The surface covered by our antibody had two parts: a loop near the target's N-terminus, with backbone groups available for hydrogen bonding, and a helical face where hydrophobic side chains lay beside glutamates. The target was an AlpA family transcriptional regulator from Burkholderiaceae.

Its sequence was: MAEQIRTALAILRLKQVKAVTGLSRSTIYARQKNGSFPPSLALGPRAVGWRLSAIEEFLADPAGYRAEPA

The binder was an Fv, made of heavy-chain (HC) and light-chain (LC) variable domains, and it began as: VH: QVQLVQSGAEVKKPGASVKVSCKAFGYNFTIYELHWVRQAPGQGLEWVGWIFPGLDIIRYAQKFQGRVTMTRDTSISTAYMELSRLRSDDTAVYYCARVRYSRKSPRLDYWGQGTMVTVSS VL: DIQMTQSPSSVSASVGDRVTIACQASQSVEDYFNWYQQRPGKAPQLLIYKTNKLQSGVPSRFSGSGSGTDFTLTINSLQPEDFATYYCQQTLYYPWTFGGGTKLEIK

All structures and binding changes here were computed, and none was checked by measurement. Numbering ran sequentially along each chain, without an antibody scheme. Each candidate was built from, and compared with, the best design so far, which I'll call the template.

The first candidate combined HC S102G with LC Y94N. HC Ser102 only grazed target Glu57, while LC Tyr94, in CDR-L3, lay against target Ile5, Arg6 and Thr7 and hydrogen-bonded to the backbones of Ile5 and Ala8. Affinity was expected to stay about the same. LC Asn94 kept the Ile5 backbone bond and the Thr7 packing, though the other contacts went, as did a bond from LC Gln27 to target Gln4. Perhaps what survived was enough to hold the loop.

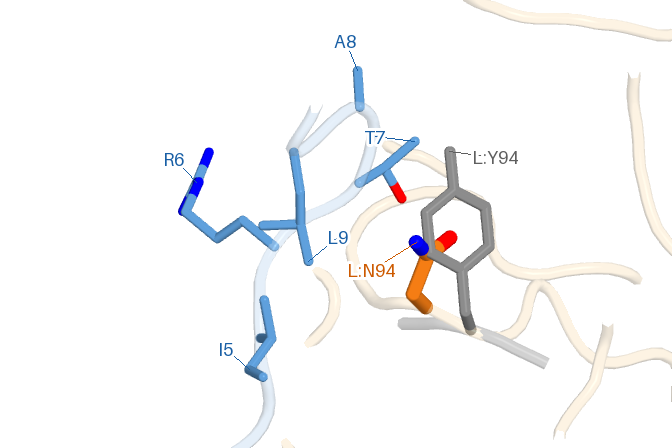
LC Y94N is shown with the old side chain in gray, the new one in orange, and target Ile5 through Leu9 in blue. These views use one predicted model apiece and draw its polar contacts as dashes; only those that persist from model to model count as bonds in the text.

Next came HC I31V and HC L55V. HC Ile31, in CDR-H1, rested on target Leu59, and HC Leu55, in CDR-H2, reached target Leu12, Gln16 and Val20. This candidate was expected to bind much like the template. HC Val31 still met Leu59, while HC Val55 retained only Gln16, suggesting that this patch tolerated somewhat smaller hydrophobic side chains.

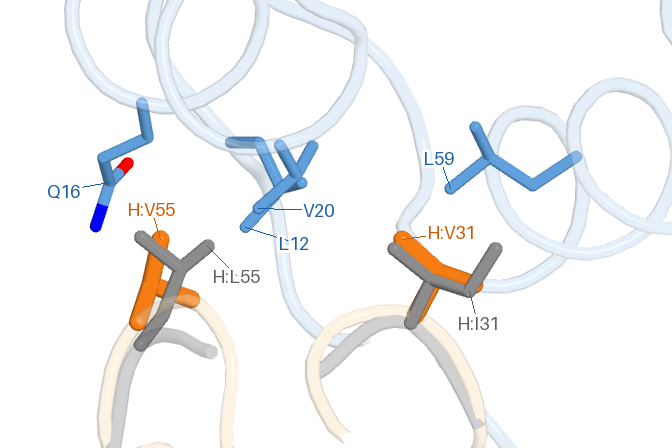
HC I31V and L55V appear with target Leu12, Gln16, Val20 and Leu59.

LC Y93Q replaced a CDR-L3 tyrosine lying along target Gln4, Ile5 and Arg6. No real change in affinity was expected. The glutamine kept the Ile5 and Arg6 packing and made a backbone hydrogen bond to target Thr7. Elsewhere, HC Tyr101 gained contact with target Glu57 and LC Tyr94 lost contact with target Arg6, so gains and losses may have balanced.

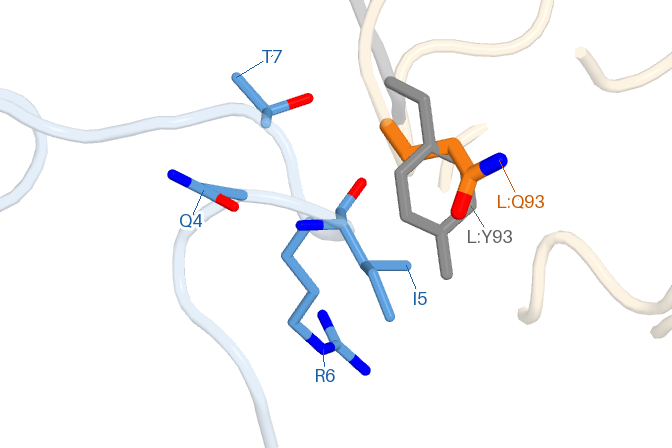
LC Y93Q is drawn beside target Gln4 through Thr7.

HC W50P and LC L92N reached both parts of the surface. HC Trp50 sat against target Leu52, and LC Leu92 leaned on target Arg6 while its backbone hydrogen-bonded to Thr7. The result was expected to be a much weaker binder. It could not be placed reliably, leaving its contacts unknown. Proline removed a broad ring and might have distorted CDR-H2, but either swap could have been responsible.

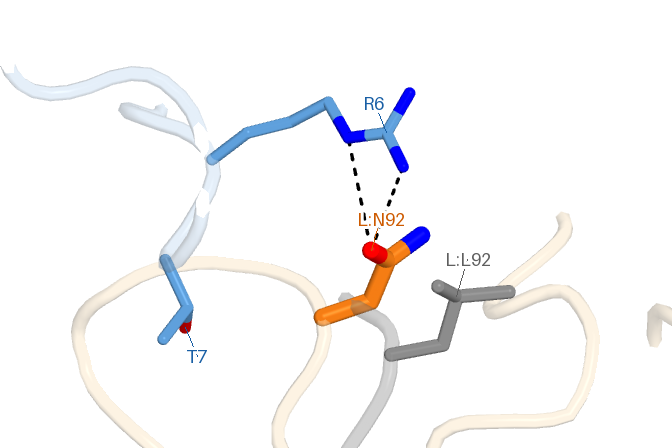
LC L92N is shown with target Arg6 and Thr7.

In CDR-H3, HC P106R changed a proline that only brushed target Thr7. The swap was expected to leave affinity roughly unchanged. The longer arginine packed against Thr7, while LC Tyr94 lost its contact with target Arg6. Reaching farther toward the loop apparently brought no net benefit.

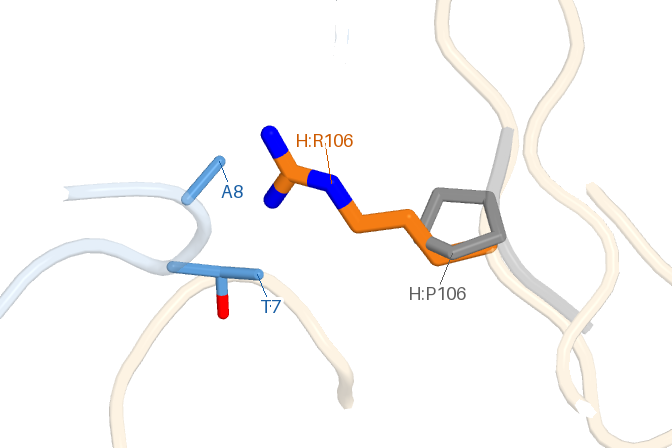
HC P106R appears beside target Thr7 and Ala8.

Another candidate paired HC L55S with LC Y32E. The leucine had covered target Leu12, Gln16 and Val20, whereas the CDR-L1 tyrosine scarcely met target Arg6. Together the swaps were expected to reduce affinity, and no dependable binding geometry emerged. Serine may have been too small and polar for a patch that had accepted valine, although the new LC glutamate could also have contributed.

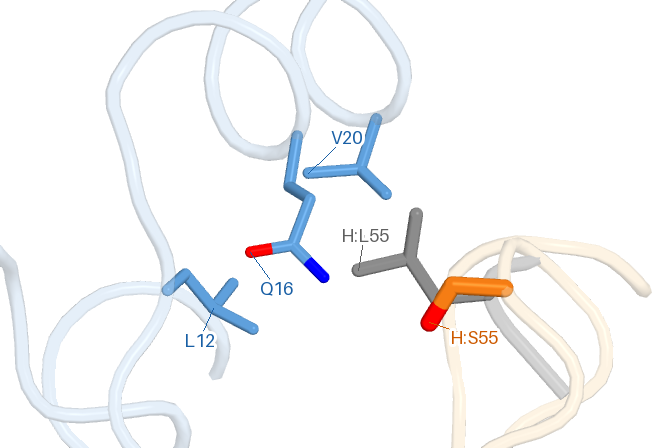
HC L55S is laid onto the template's pose near target Leu12, Gln16 and Val20.

HC F52K then arrived with LC L92T. HC Phe52, in CDR-H2, nestled among target Val20, Leu52 and Glu56, and LC Leu92 held target Arg6 and Thr7. A far weaker binder was expected, with an uncertain position on the target. Lysine might have complemented the glutamate, but it also brought charge toward hydrophobic side chains. That plausible cost could not be separated from the LC swap.

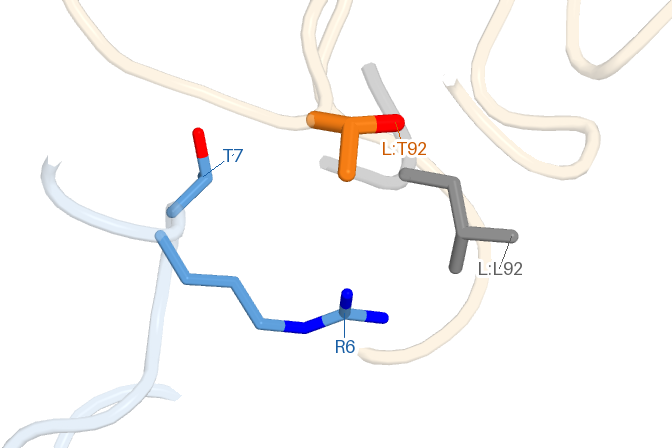
LC L92T is drawn with target Arg6 and Thr7.

The following pair was HC I57D and LC L92A. HC Ile57, also in CDR-H2, touched target Leu52, and LC Leu92 again started from its contacts with target Arg6 and Thr7. These swaps were expected to reduce affinity sharply. The modelled complex was too uncertain to read. Putting a carboxylate beside a leucine and shortening the side chain against Arg6 were both possible causes.

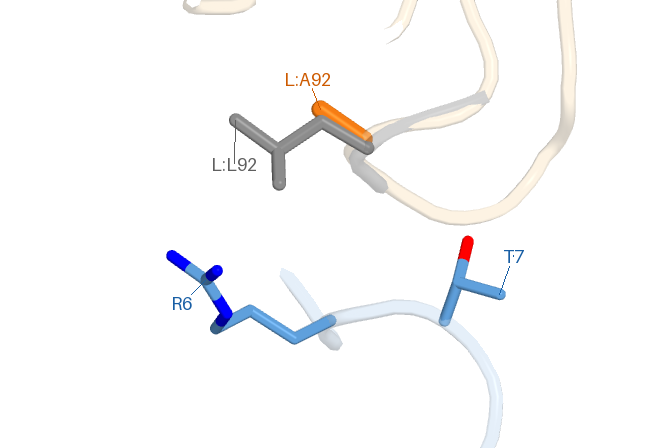
LC L92A is superimposed on the template's pose beside target Arg6 and Thr7.

HC F52L with LC Y94Q replaced two aromatic residues, the first touching target Val20, Leu52 and Glu56, and the second running along target Ile5 through Ala8. This candidate was expected to be a much weaker binder, and it yielded no trustworthy pose. The earlier tolerance of asparagine at LC 94 cast some suspicion on losing the phenylalanine, but glutamine need not have behaved like asparagine.

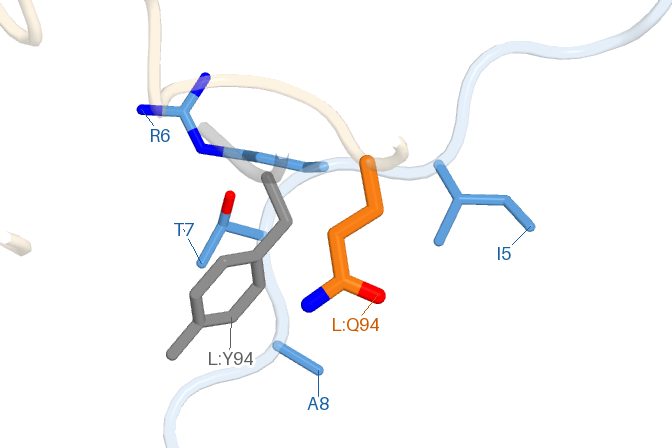
LC Y94Q appears with target Ile5 through Ala8.

With the starting design still the template, HC I31H changed the CDR-H1 isoleucine resting on target Leu59. It was expected to enhance affinity greatly, and this candidate became the template. Histidine kept the Leu59 contact. Meanwhile, HC Tyr32 gained packing on target Ala60, and HC Arg103 packed against target Glu68 and took over the salt bridge to it from HC Lys104. The flat, polar ring may have let neighboring loops settle in a way that branched isoleucine and valine did not.

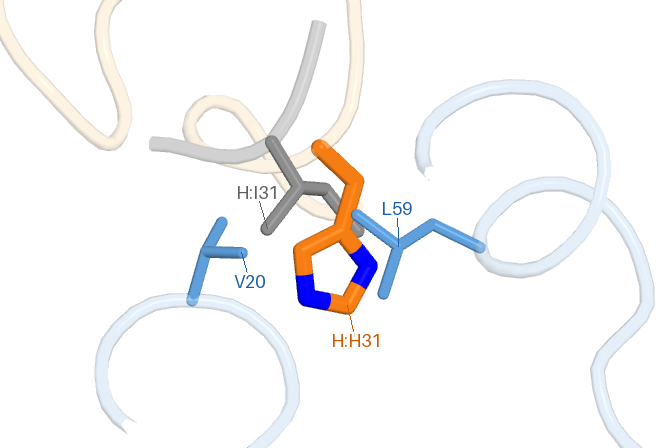
HC I31H is shown near target Val20 and Leu59.

Onto that template went HC S102R and LC T91D. The serine lay at the edge of target Glu57, and the threonine made a backbone hydrogen bond to target Thr7. The candidate was expected to be a stronger binder, so both swaps were carried forward with HC His31. LC Asp91 kept the backbone bond and HC Arg102 still only skimmed Glu57, so the contacts did not explain the gain. Longer-range attraction to the target's glutamates was conceivable, but neither swap was tested alone.

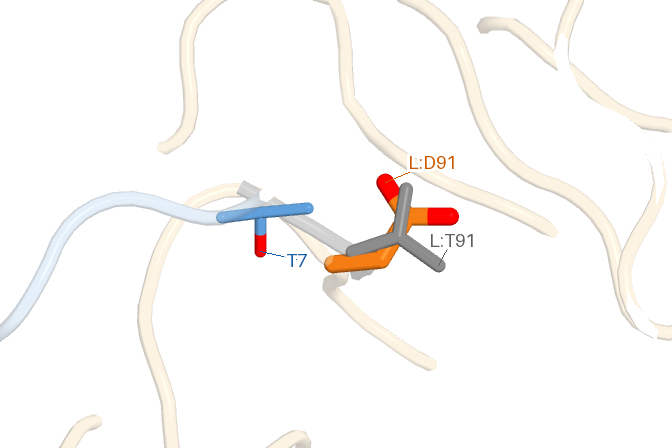
LC T91D is drawn next to target Thr7.

HC Y101V altered a CDR-H3 tyrosine that now spanned target Ala8, Ser53 and Glu56. The swap was expected to reduce affinity. Valine kept Ser53 and Glu56 and added Glu57, but no longer reached Ala8. The larger ring probably helped by bridging the target's loop and its helical face.

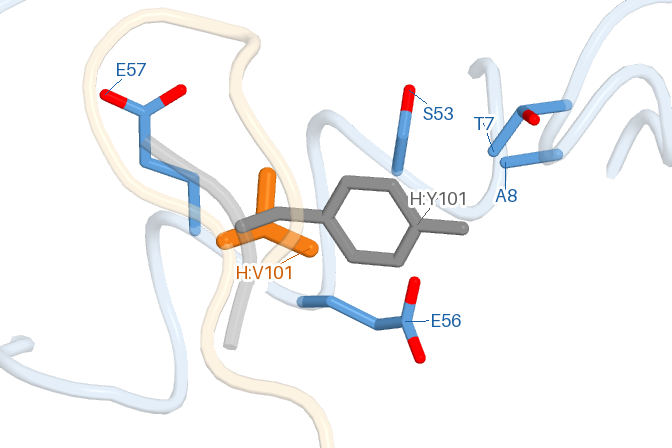
HC Y101V appears among target Thr7, Ala8, Ser53, Glu56 and Glu57.

HC Y101V was also combined with LC K53T. Unlike the bridging tyrosine, this CDR-L2 lysine had no consistent contact with the target. A weaker binder than the template was expected. HC Val101 again traded target Ala8 for Glu57, and LC Thr53 found no lasting partner, so the valine seemed sufficient to explain the loss.

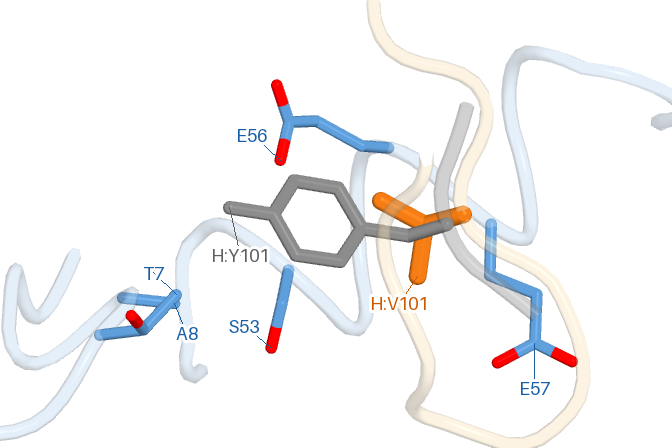
This candidate's HC Y101V is shown with target Thr7, Ala8, Ser53, Glu56 and Glu57.

HC S105A and HC P106L changed neighbors in CDR-H3, a serine without a stable target contact and the proline that brushed target Thr7. The pair was expected to reduce affinity. HC Ala105 remained unengaged, while HC Leu106 packed against Thr7, an added contact that gave no obvious reason for the decline.

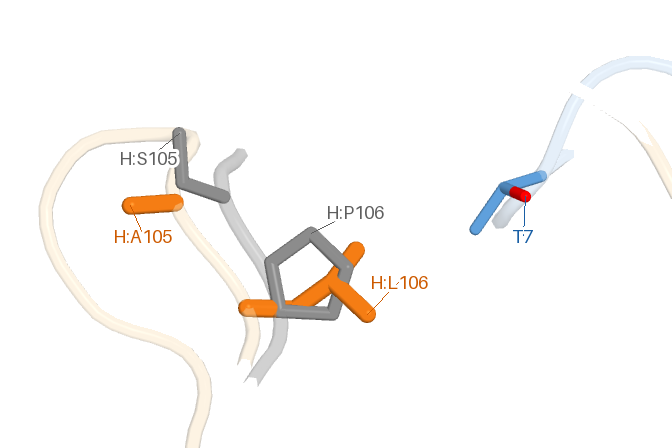
HC S105A and P106L are drawn with target Thr7.

HC P106L by itself replaced just that proline at the fringe of target Thr7. It too was expected to be a weaker binder, with leucine again lying against Thr7. Because arginine had been tolerated here, losing proline's rigidity seemed an incomplete explanation. Branched leucine may have fitted less easily than flexible arginine, though they were tried on different templates.

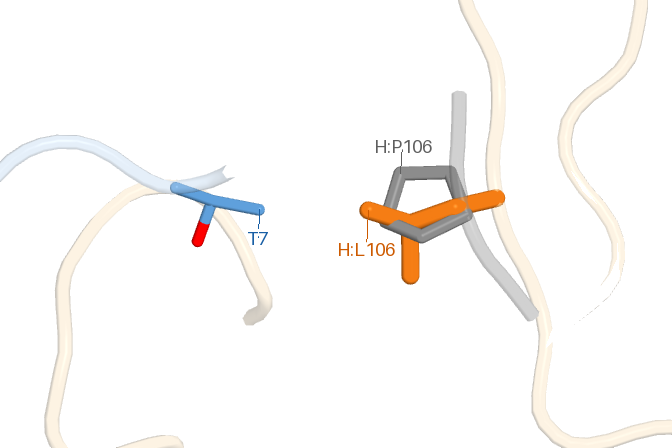
HC P106L appears beside target Thr7.

LC F33L exchanged a CDR-L1 phenylalanine that made no persistent contact with the target. Binding was expected to be about the same, and the template was kept. Leucine made no steady contact either, and presumably preserved enough hydrophobic bulk to support the CDR.

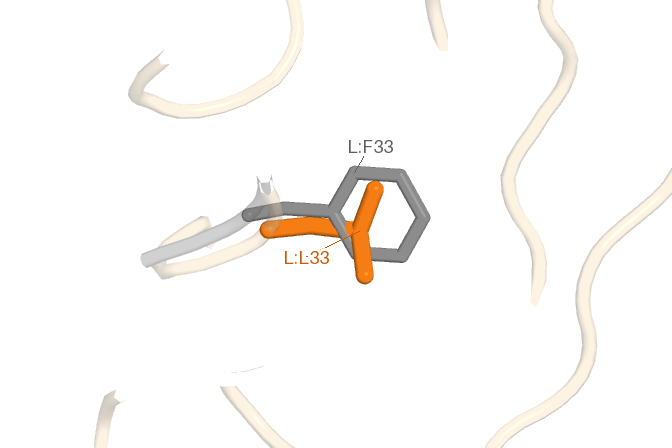
LC F33L is shown with no target residue close enough to draw.

HC Y101V and HC S105A together changed the tyrosine touching target Ala8, Ser53 and Glu56 and the serine with no regular partner. This combination was expected to reduce affinity. Valine once more met Ser53, Glu56 and Glu57 while missing Ala8, and the alanine offered no contact to make up for the likely cost of that lost bridge.

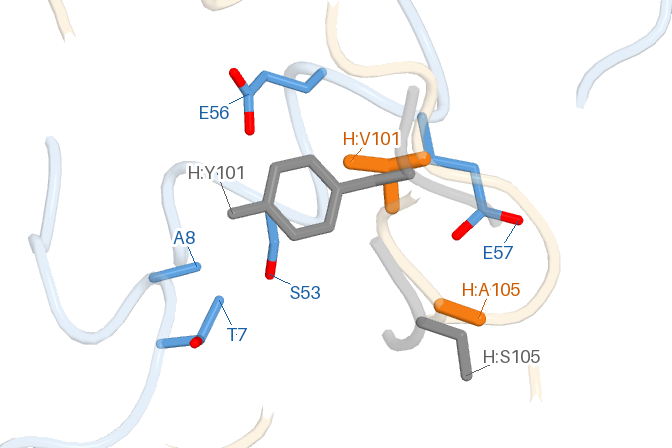
HC Y101V and S105A appear with target Thr7, Ala8, Ser53, Glu56 and Glu57.

HC E33Q was paired with LC W96L. HC Glu33, in CDR-H1, packed against target Glu56 and made a backbone hydrogen bond to it despite their like charges. LC Trp96, in CDR-L3, both packed against and hydrogen-bonded to target Thr7. The candidate was expected to be a far weaker binder. HC Gln33 hydrogen-bonded to Glu56 without the repulsion, but LC Leu96 hardly reached Thr7. New bonds formed to the backbones of target Leu59 and Thr7, while HC Tyr101 lost its packing on target Ala8, LC Tyr94 its bond to that residue, and LC Tyr93 its packing on target Ile5. Losing the tryptophan may have outweighed any relief of charge, though neither swap was isolated.

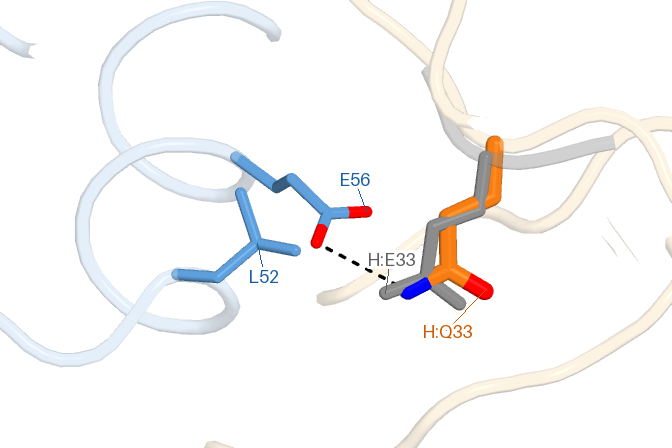
HC E33Q is drawn beside target Leu52 and Glu56.

The best design overall carried HC I31H, HC S102R and LC T91D. Its interface was modelled with confidence, and it was expected to be a much stronger binder than the starting antibody.

Its sequence was: VH: QVQLVQSGAEVKKPGASVKVSCKAFGYNFTHYELHWVRQAPGQGLEWVGWIFPGLDIIRYAQKFQGRVTMTRDTSISTAYMELSRLRSDDTAVYYCARVRYRRKSPRLDYWGQGTMVTVSS VL: DIQMTQSPSSVSASVGDRVTIACQASQSVEDYFNWYQQRPGKAPQLLIYKTNKLQSGVPSRFSGSGSGTDFTLTINSLQPEDFATYYCQQDLYYPWTFGGGTKLEIK

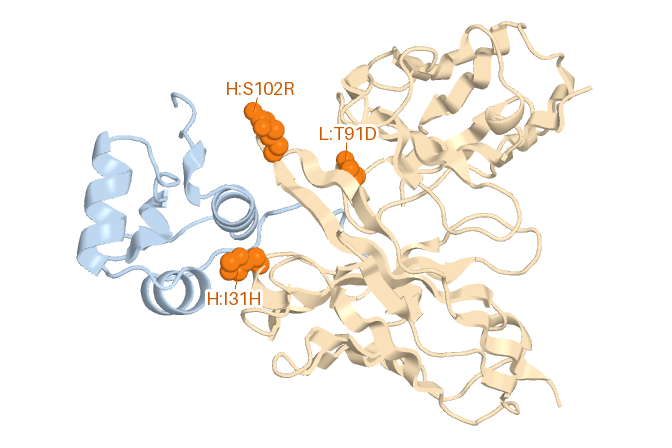
The whole complex is shown with the target in pale blue, the binder in pale orange, and side chains that differ from the start as orange spheres.

So what did this target want from a binder? On the helical face, the predictions most clearly favored histidine at HC 31 against target Leu59, and a tyrosine at HC 101 long enough to reach across to target Ala8. They also favored keeping aromatic HC Trp50 and Phe52 and aliphatic HC Leu55 and Ile57 over the patch around target Val20 and Leu52, although that evidence came from paired swaps. HC Arg102 and LC Asp91 were favored as a pair.

Along the target's loop, the predictions favored CDR-L3 backbone hydrogen bonds to Ile5 and Thr7, with LC Leu92 against target Arg6 and LC Trp96 against target Thr7, again judged from paired swaps. LC 93 tolerated glutamine, and LC 94 asparagine. The changes to avoid were valine at HC 101, leucine at HC 106, and combinations that stripped large hydrophobic side chains from both parts of the interface or brought charge into the hydrophobic patch.